The binder, a nanobody, covers a patch on the SnoaL-like polyketide cyclase from Gimesia aquarii that is made of the N-terminal helix, the loop and short helix after it, and a neighboring strand. Nothing here is measured in a lab: the structures are models, and every outcome is computed.

Target sequence: MSVDEQKSMSRSILELWGSHNTIQTEDLVTANYVSHQQPSPDSSGASTLKREEWEQLLKDFHEAFSEGSVQILSQIAENNLVASRWEFTATQGGDFRGSSSSGKTTTWTGVQTDRYEGGKIAESWVNWDKASFLEGLA

Starting nanobody: QVQLQESGGGLVQAGGSLRLSCKASGIISSILQMTWYRQAPGKERELVALIMRSGRTLTVDSVKGRFTISRDNVQNTVYLEMNNLKPEDTAVYYCNAFVDGPEPQYWGQGTQVTVSS

In silico complex, binder last:
């Protein structure tokens, strides 16, 4: 798998959050995919998600947020790793992981690093600005 | 910089076919991926299909078997072949280029597809 294809796939996994997108997750991630969310997307502190937990988080996000838009700001790639710096905007219309519906639009940034294995993403590390996310909803 | 021009939209009866075209110009060697999106009135824009520089494609389940994305590298044109069209396929179809560089995305102006029942 080329670096160019890895960059495209790393865009595609982020785009799942930004649109009503029905590309199957098995086309993007391995069977044993793990996502490390830092900080945790809920108040429990649990930050490592197995594939099924990650897919549930994606579903929960789409139920709570609309008009989601991701902008890839930059990417770097080396040794089957792609780091994507991104900005995300969305409007909260429903409850999400302990955050009550606000009706507000929030913008936040982050970096997702994806590790490639066998032509798919095997592992991701997501560092994201939860403080800005929550502040925009207050 | 990349410029994109869509064409091939129009009015078609349910069960009919259309082929959309997206011609790319400018610094086309920077393009990593071309994507078709669509947006129906009052709905969010949604991904339909994409083609990577490698030629690998991904297509959403709602149009699998009906829509095919392809590319002509000589003409720098990406196609969306749409068969067995349904009224729910009615939308503005947008072409998007994902590029390597500090401005990572470019959009076409869109082309209307209307499928009558």
């Amino acid at each position: 798998m080329s670096v160019d294809e890895q960059k495209s796939m790393s865009r595609s996994i982020l785009e799942l959050w930004g649109s009503h997108n029905t590309i199957q997750t098995e086309d993007l991630v391995t069977a044993n995919y793990v996502s490390h969310q830092q900080p945790s997307p809920d108040s429990s502190g649990a930050s490592t998600l197995k594939r099924e937990e990650w897919e549930q988080l994606l579903k929960d996000f789409h139920e709570a947020f609309s008009e989601g838009s991701v902008q890839i700001l930059s990417q770097i790639a080396e040794n089957n790793l792609v780091a994507s710096r991104w900005e995300f905007t969305a409007t909260q219309g429903g409850d999400f992981r302990g955050s009550s519906s606000s009706g507000k639009t929030t913008t936040w940034t982050g970096v997702q690093t994806d590790r490639y294995e066998g032509g798919k993403i095997a592992e991701s590390w997501v560092n994201w600005d939860k403080a800005s996310f929550l502040e925009g909803l207050a | 910089q990349v410029q994109l021009q869509e064409s091939g939209g129009g009015l078609v009866q349910a069960g009919g076919s259309l082929r959309l075209s997206c011609k790319a110009s400018g610094i086309i060697s920077s393009i990593l991926q071309m994507t078709w999106y669509r947006q129906a009135p009052g709905k969010e824009r949604e991904l339909v299909a994409l083609i990577m520089r490698s030629g690998r494609t991904l297509t959403v389940d709602s149009v699998k078997g009906r829509f095919t994305i392809s590319r002509d590298n000589v003409q720098n044109t990406v196609y969306l072949e749409m068969n067995n069209l349904k009224p729910e396929d009615t939308a503005v179809y947008y072409c998007n280029a994902f590029v390597d560089g500090p401005e990572p995305q470019y959009w076409g102006q869109g082309t209307q597809v209307t499928v009558s029942s």

Numbering runs sequentially along each chain and follows no antibody scheme. The target's first helix presents Asp4, Glu5, Lys7, Ser8, Met9, Arg11 and Glu15. Ile23 and Asp27 lie to one side of it, and the strand bearing Ile72 to the other. The binder's CDR1 rests on the helix, CDR2 reaches from the helix toward Asp27, and CDR3 faces Arg11 and the strand.

The first design changes Arg56 to Ser in the binder's CDR2. The arginine lies against the target's Glu5 and Met9, forms a salt bridge with Glu5, and hydrogen-bonds to the backbone of Asp27 and Gly119. The predicted effect on binding is strongly unfavorable. The complex can no longer be modelled with confidence, presumably because serine has neither the reach nor the charge to tie those sites together.

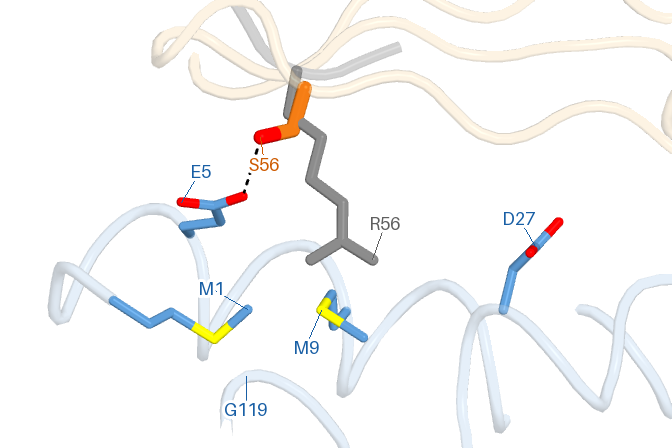
Arg56 to Ser, with the old side chain in gray, the new one in orange, and target residues including Glu5, Met9 and Asp27 in blue. Only one of the repeated predictions is pictured each time, with dashes for its possible hydrogen bonds; the text follows the consensus of the predictions, so the two can differ.

Next comes Thr35 to Tyr in CDR1, where the threonine only grazes the target's Arg11. This binder is predicted to be far weaker than the best design so far, still the starting one. No reliable placement emerges, so I can only infer that there is too little room for an aromatic ring.

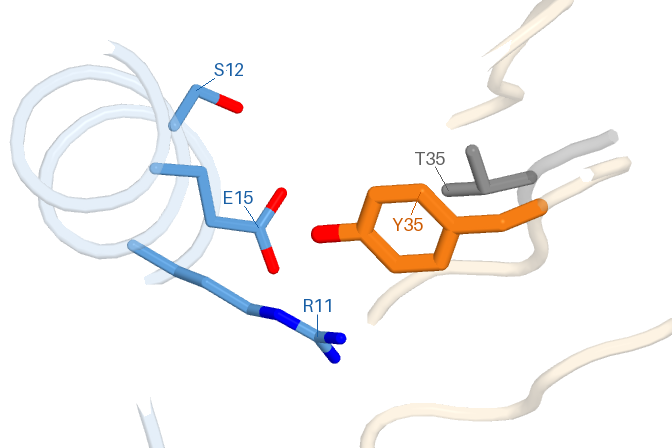
Thr35 to Tyr, with the target's Arg11, Ser12 and Glu15.

In CDR3, Pro104 rests against the target's Ile72, and the substitution is Pro104 to Asn. Predicted affinity goes up, and Asn104 is carried forward. The asparagine keeps the side-on contact and adds a hydrogen bond to the Ile72 backbone, while the binder's Glu44 settles against the target's Glu67. Exposed strand backbone suits a hydrogen-bonding partner, and proline has no donor to offer.

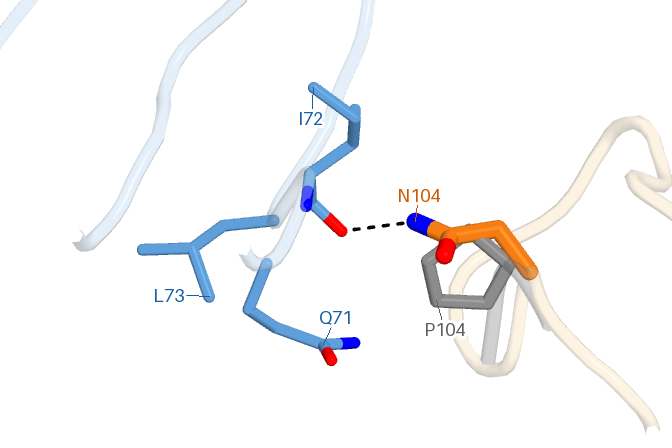
Pro104 to Asn, with the target's Gln71, Ile72 and Leu73.

Leu58 to Gly alters a CDR2 residue that sits against the target's Ile23 and Asp27. As I read the prediction, this is a large loss for binding. The model finds no convincing arrangement of the two proteins. Removing the side chain probably strips Ile23 of a hydrophobic partner, and glycine may also loosen the binder locally.

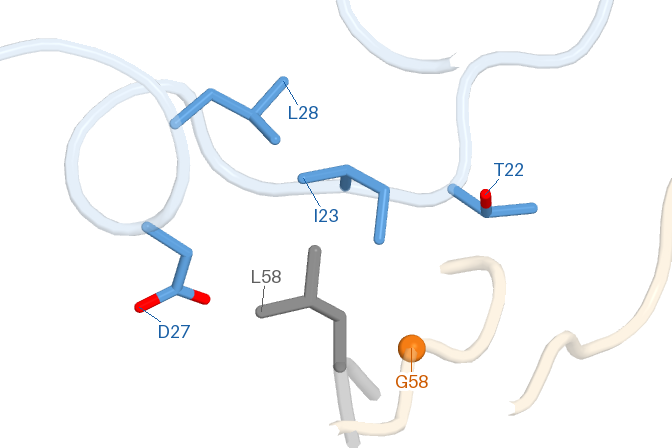
Leu58 to Gly, with the target's Thr22, Ile23, Asp27 and Leu28.

Phe98 to Ile replaces a CDR3 ring that spans the target's Arg11, Ile72 and Gln75. The variant is expected to bind less strongly than the best design so far. Isoleucine retains only Arg11, and the binder's Leu32 loses its hold on the helix, although Gln33 and Pro102 make new contacts. The shorter, branched side chain seems unable to bridge helix and strand.

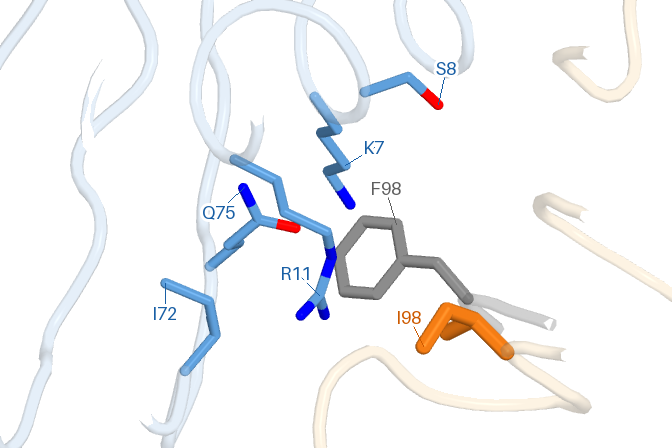
Phe98 to Ile, with the target's Arg11, Ile72 and Gln75.

Arg56 to Glu reverses the charge of the binder residue that pairs with the target's Glu5 and touches Met9 and the Gly119 backbone. The computed effect on binding is severely unfavorable. The nanobody docks differently, with Glu56 just brushing the target's Leu81. In the original position, a carboxylate would probably be repelled by Glu5 and the nearby backbone oxygens.

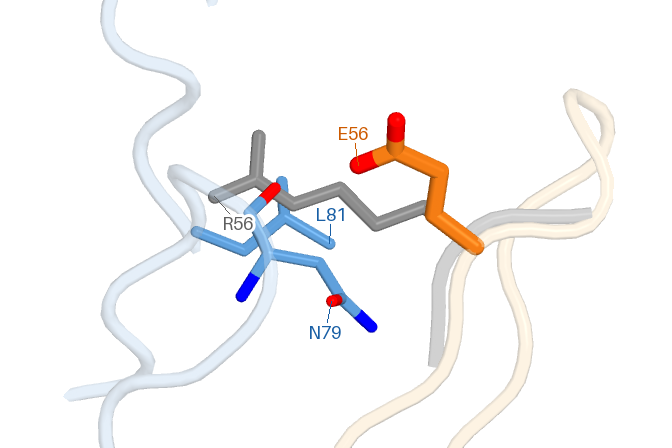
Arg56 to Glu in superimposed models, with the target's Asn79 and Leu81.

Leu58 to Glu puts an acid where the binder's leucine meets the target's Ile23 and Asp27. The result is a much weaker predicted binder, with no trustworthy model of the complex. A carboxylate is likely a poor neighbor for both residues, since one is hydrophobic and the other already negative.

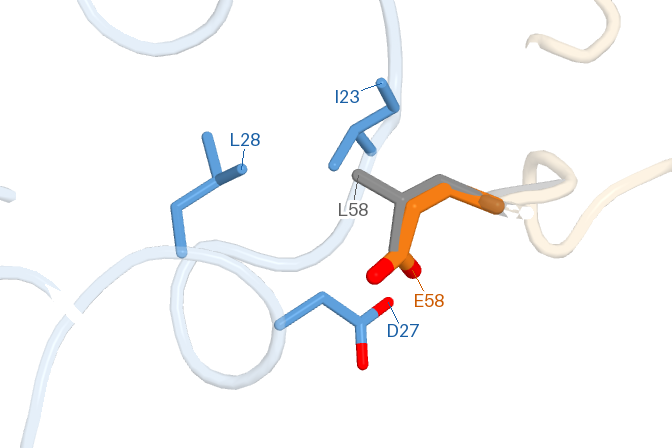
Leu58 to Glu in superimposed models, with the target's Ile23, Asp27 and Leu28.

Gln105 to Asp changes a CDR3 residue that lies along the target's Arg11 and hydrogen-bonds to it. Modelled affinity rises, making this the best design so far, with Asn104 and Asp105 together. The aspartate forms a salt bridge with Arg11. The binder's Tyr37 also gains a hydrogen bond to that arginine, and Asn104 gains one to the target's Gln71. Charge pairing is the likely benefit, perhaps helped by holding Arg11 in place.

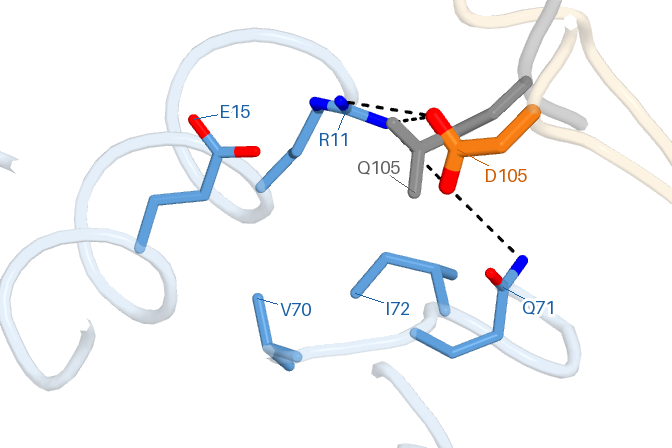
Gln105 to Asp, with the target's Arg11, Glu15, Gln71 and Ile72.

Phe98 to Gly removes the binder side chain that covers the target's Arg11, Ile72 and Gln75. I read the prediction as a loss for binding. Glycine hardly reaches Arg11, and although Gln33 gains a hydrogen bond to the target's Ser8, those from Tyr37 and Asn96 to Arg11 and from Asn104 to the Ile72 backbone disappear. Together with the isoleucine result, this suggests that the ring fills the space between helix and strand and supports the contacts around it.

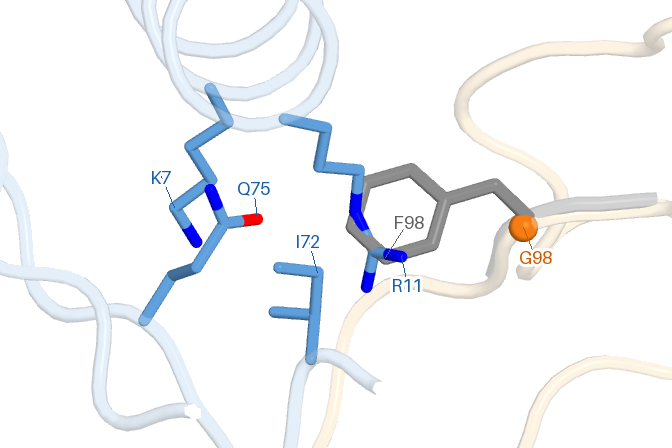
Phe98 to Gly, with the target's Lys7, Arg11, Ile72 and Gln75.

Leu58 to Ile moves the branch point of the binder side chain facing the target's Ile23 and Asp27. This variant is predicted to bind about as strongly as the best design so far, and the leucine stays. Isoleucine keeps both contacts, and losing the Tyr37 bond to Arg11 and the Glu44 contact with Ser66 has no evident cost. Given glycine and glutamate, hydrophobic bulk seems to matter here more than exact shape.

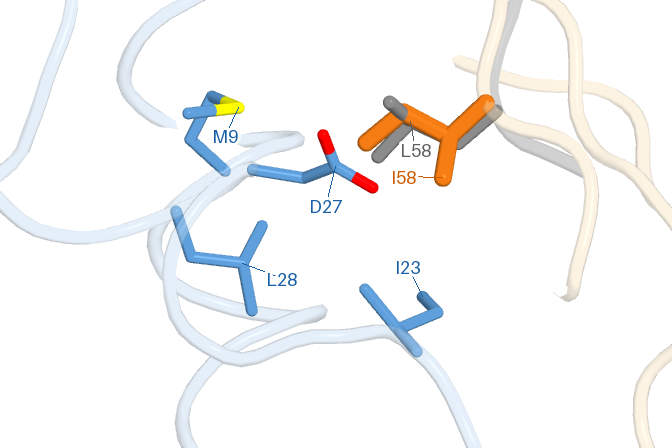
Leu58 to Ile, with the target's Met9, Ile23, Asp27 and Leu28.

Arg56 to Tyr puts a large neutral residue in place of the binder's link to the target's Glu5, Met9 and Asp27 backbone. The predicted effect is again strongly unfavorable. Tyrosine only skims Glu5 and Asp27, and although the binder's Ser54 moves against Glu5, Tyr37 and Asn104 lose their bonds to Arg11 and Gln71. Small, acidic and aromatic replacements all fare badly, which points to a need for arginine's positive charge and reach.

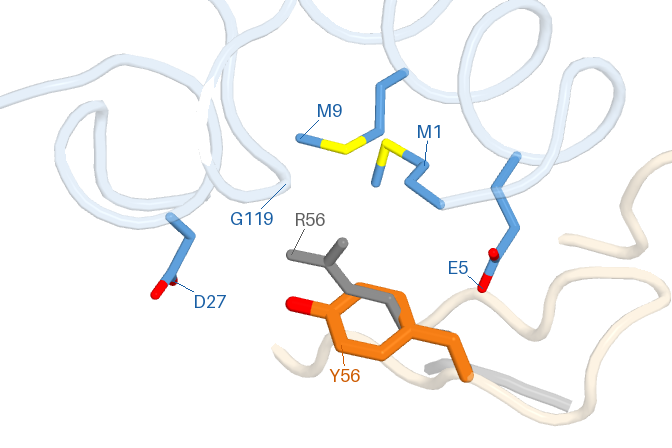
Arg56 to Tyr, with the target's Glu5, Met9, Asp27 and Gly119.

Leu50 to Met alters a CDR2 residue in only marginal contact with the target's Ser12 and Ile23. This binder is computed to be weaker than the best design so far. Methionine is just as marginal, the binder's Glu44 picks up the target's Ser19 and His20, and Tyr37 lets go of Arg11. These changes do not readily explain the result.

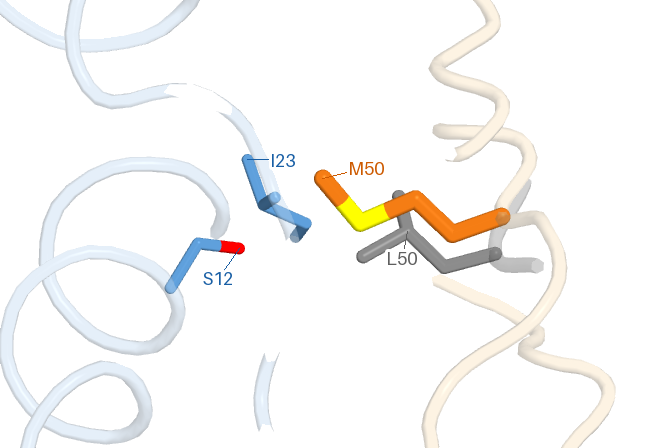
Leu50 to Met, with the target's Ser12 and Ile23.

Arg53 to Tyr replaces a CDR2 arginine that lies against the target's Asp4 in a salt bridge. Predicted affinity goes down. Tyrosine finds no lasting partner on the target, and elsewhere Gln33 gains a hydrogen bond to Ser12 while Tyr37 loses its bond to Arg11. The acidic start of the helix appears to favor a positive charge here too.

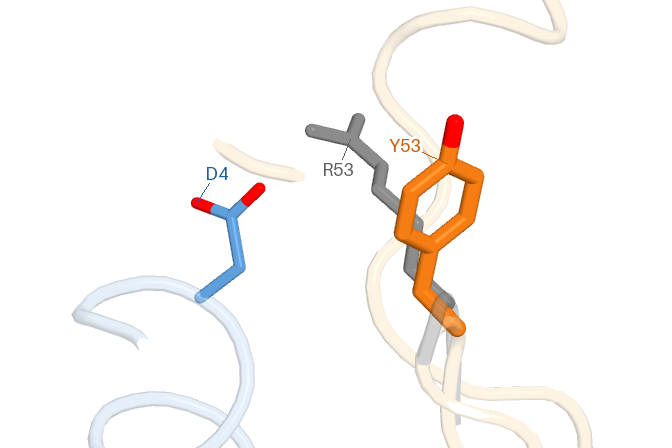
Arg53 to Tyr, with the target's Asp4.

Met52 to Ile changes a CDR2 side chain that runs along the target's Glu5, Ser8 and Met9. To my eye, the prediction is a major loss for binding. Isoleucine still meets Glu5 and Ser8 but misses Met9, while the binder's Glu44 picks up His20. A long, unbranched chain probably fits the helix better, though the penalty is larger than the contacts alone suggest.

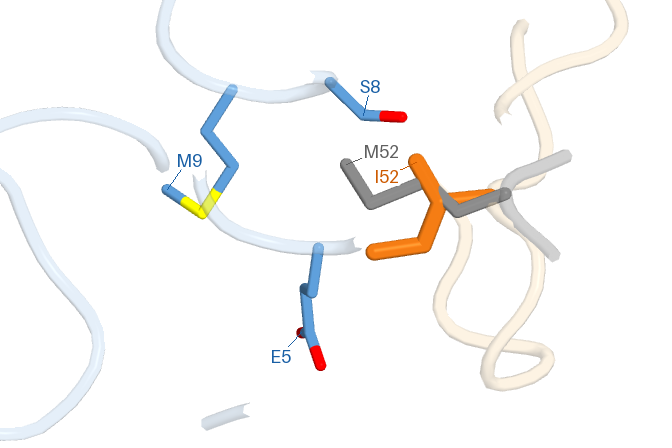
Met52 to Ile, with the target's Glu5, Ser8 and Met9.

Asp105 to Pro substitutes the CDR3 residue that forms a salt bridge with the target's Arg11. The variant is expected to bind much less strongly than the best design so far. Proline scarcely meets Arg11, and the binder's Gln33, Tyr37 and Asn104 lose their contacts with Ser8, Arg11 and Gln71, respectively. Unlike aspartate or the original glutamine, proline offers the arginine no polar side chain, and it may also distort the loop.

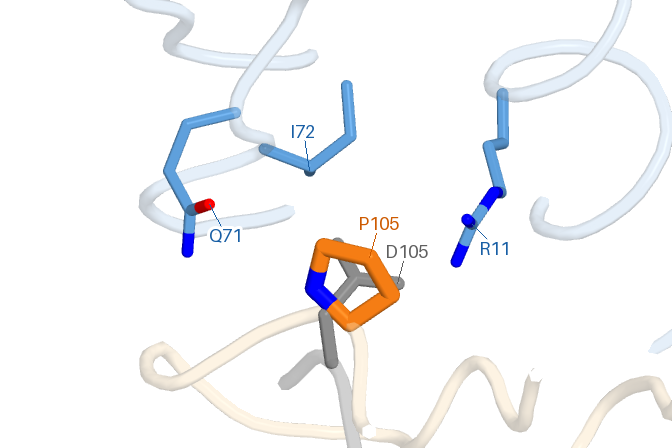
Asp105 to Pro, with the target's Arg11, Gln71 and Ile72.

Leu50 to Gly removes the binder side chain that lightly touches the target's Ser12 and Ile23. The modelled effect on binding is heavily unfavorable. Glycine makes no persistent target contact, the binder's Leu58 picks up Leu28, and Asn104 loses its bond to Gln71. The contacts say little about why, but since methionine also falls short, leucine's shape may support the surrounding binding surface.

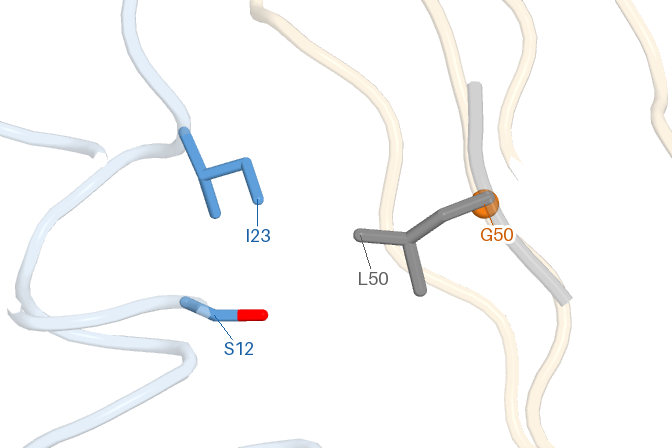
Leu50 to Gly, with the target's Ser12 and Ile23.

The best design overall carries Pro104 to Asn and Gln105 to Asp. It is predicted to bind far better than the start, with a confidently modelled interface.

Final nanobody: QVQLQESGGGLVQAGGSLRLSCKASGIISSILQMTWYRQAPGKERELVALIMRSGRTLTVDSVKGRFTISRDNVQNTVYLEMNNLKPEDTAVYYCNAFVDGPENDYWGQGTQVTVSS

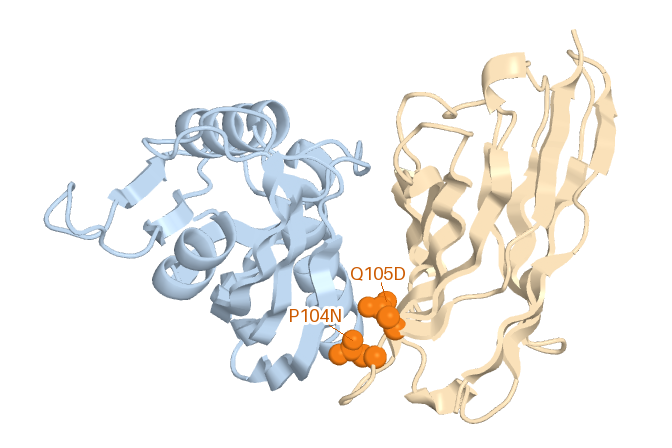
The whole final complex, with the target in pale blue, the binder in pale orange, and Asn104 and Asp105 as orange spheres.

For this target, the predictions favor a binder that answers the charges along the first helix: arginines at 56 and 53 for the target's Glu5 and Asp4, and aspartate at 105 for its Arg11. They favor asparagine at 104 to hydrogen-bond with the strand at Gln71 and Ile72. The nonpolar contacts are best served by methionine at 52 against Met9, leucine or isoleucine at 58 against Ile23, and phenylalanine at 98 between helix and strand. They argue against acids at 56 or 58, giving up either arginine, shrinking the hydrophobic side chains, isoleucine at 52 and proline at 105. Even the lightly contacting Thr35 and Leu50 are better kept than exchanged for any of the residues tried.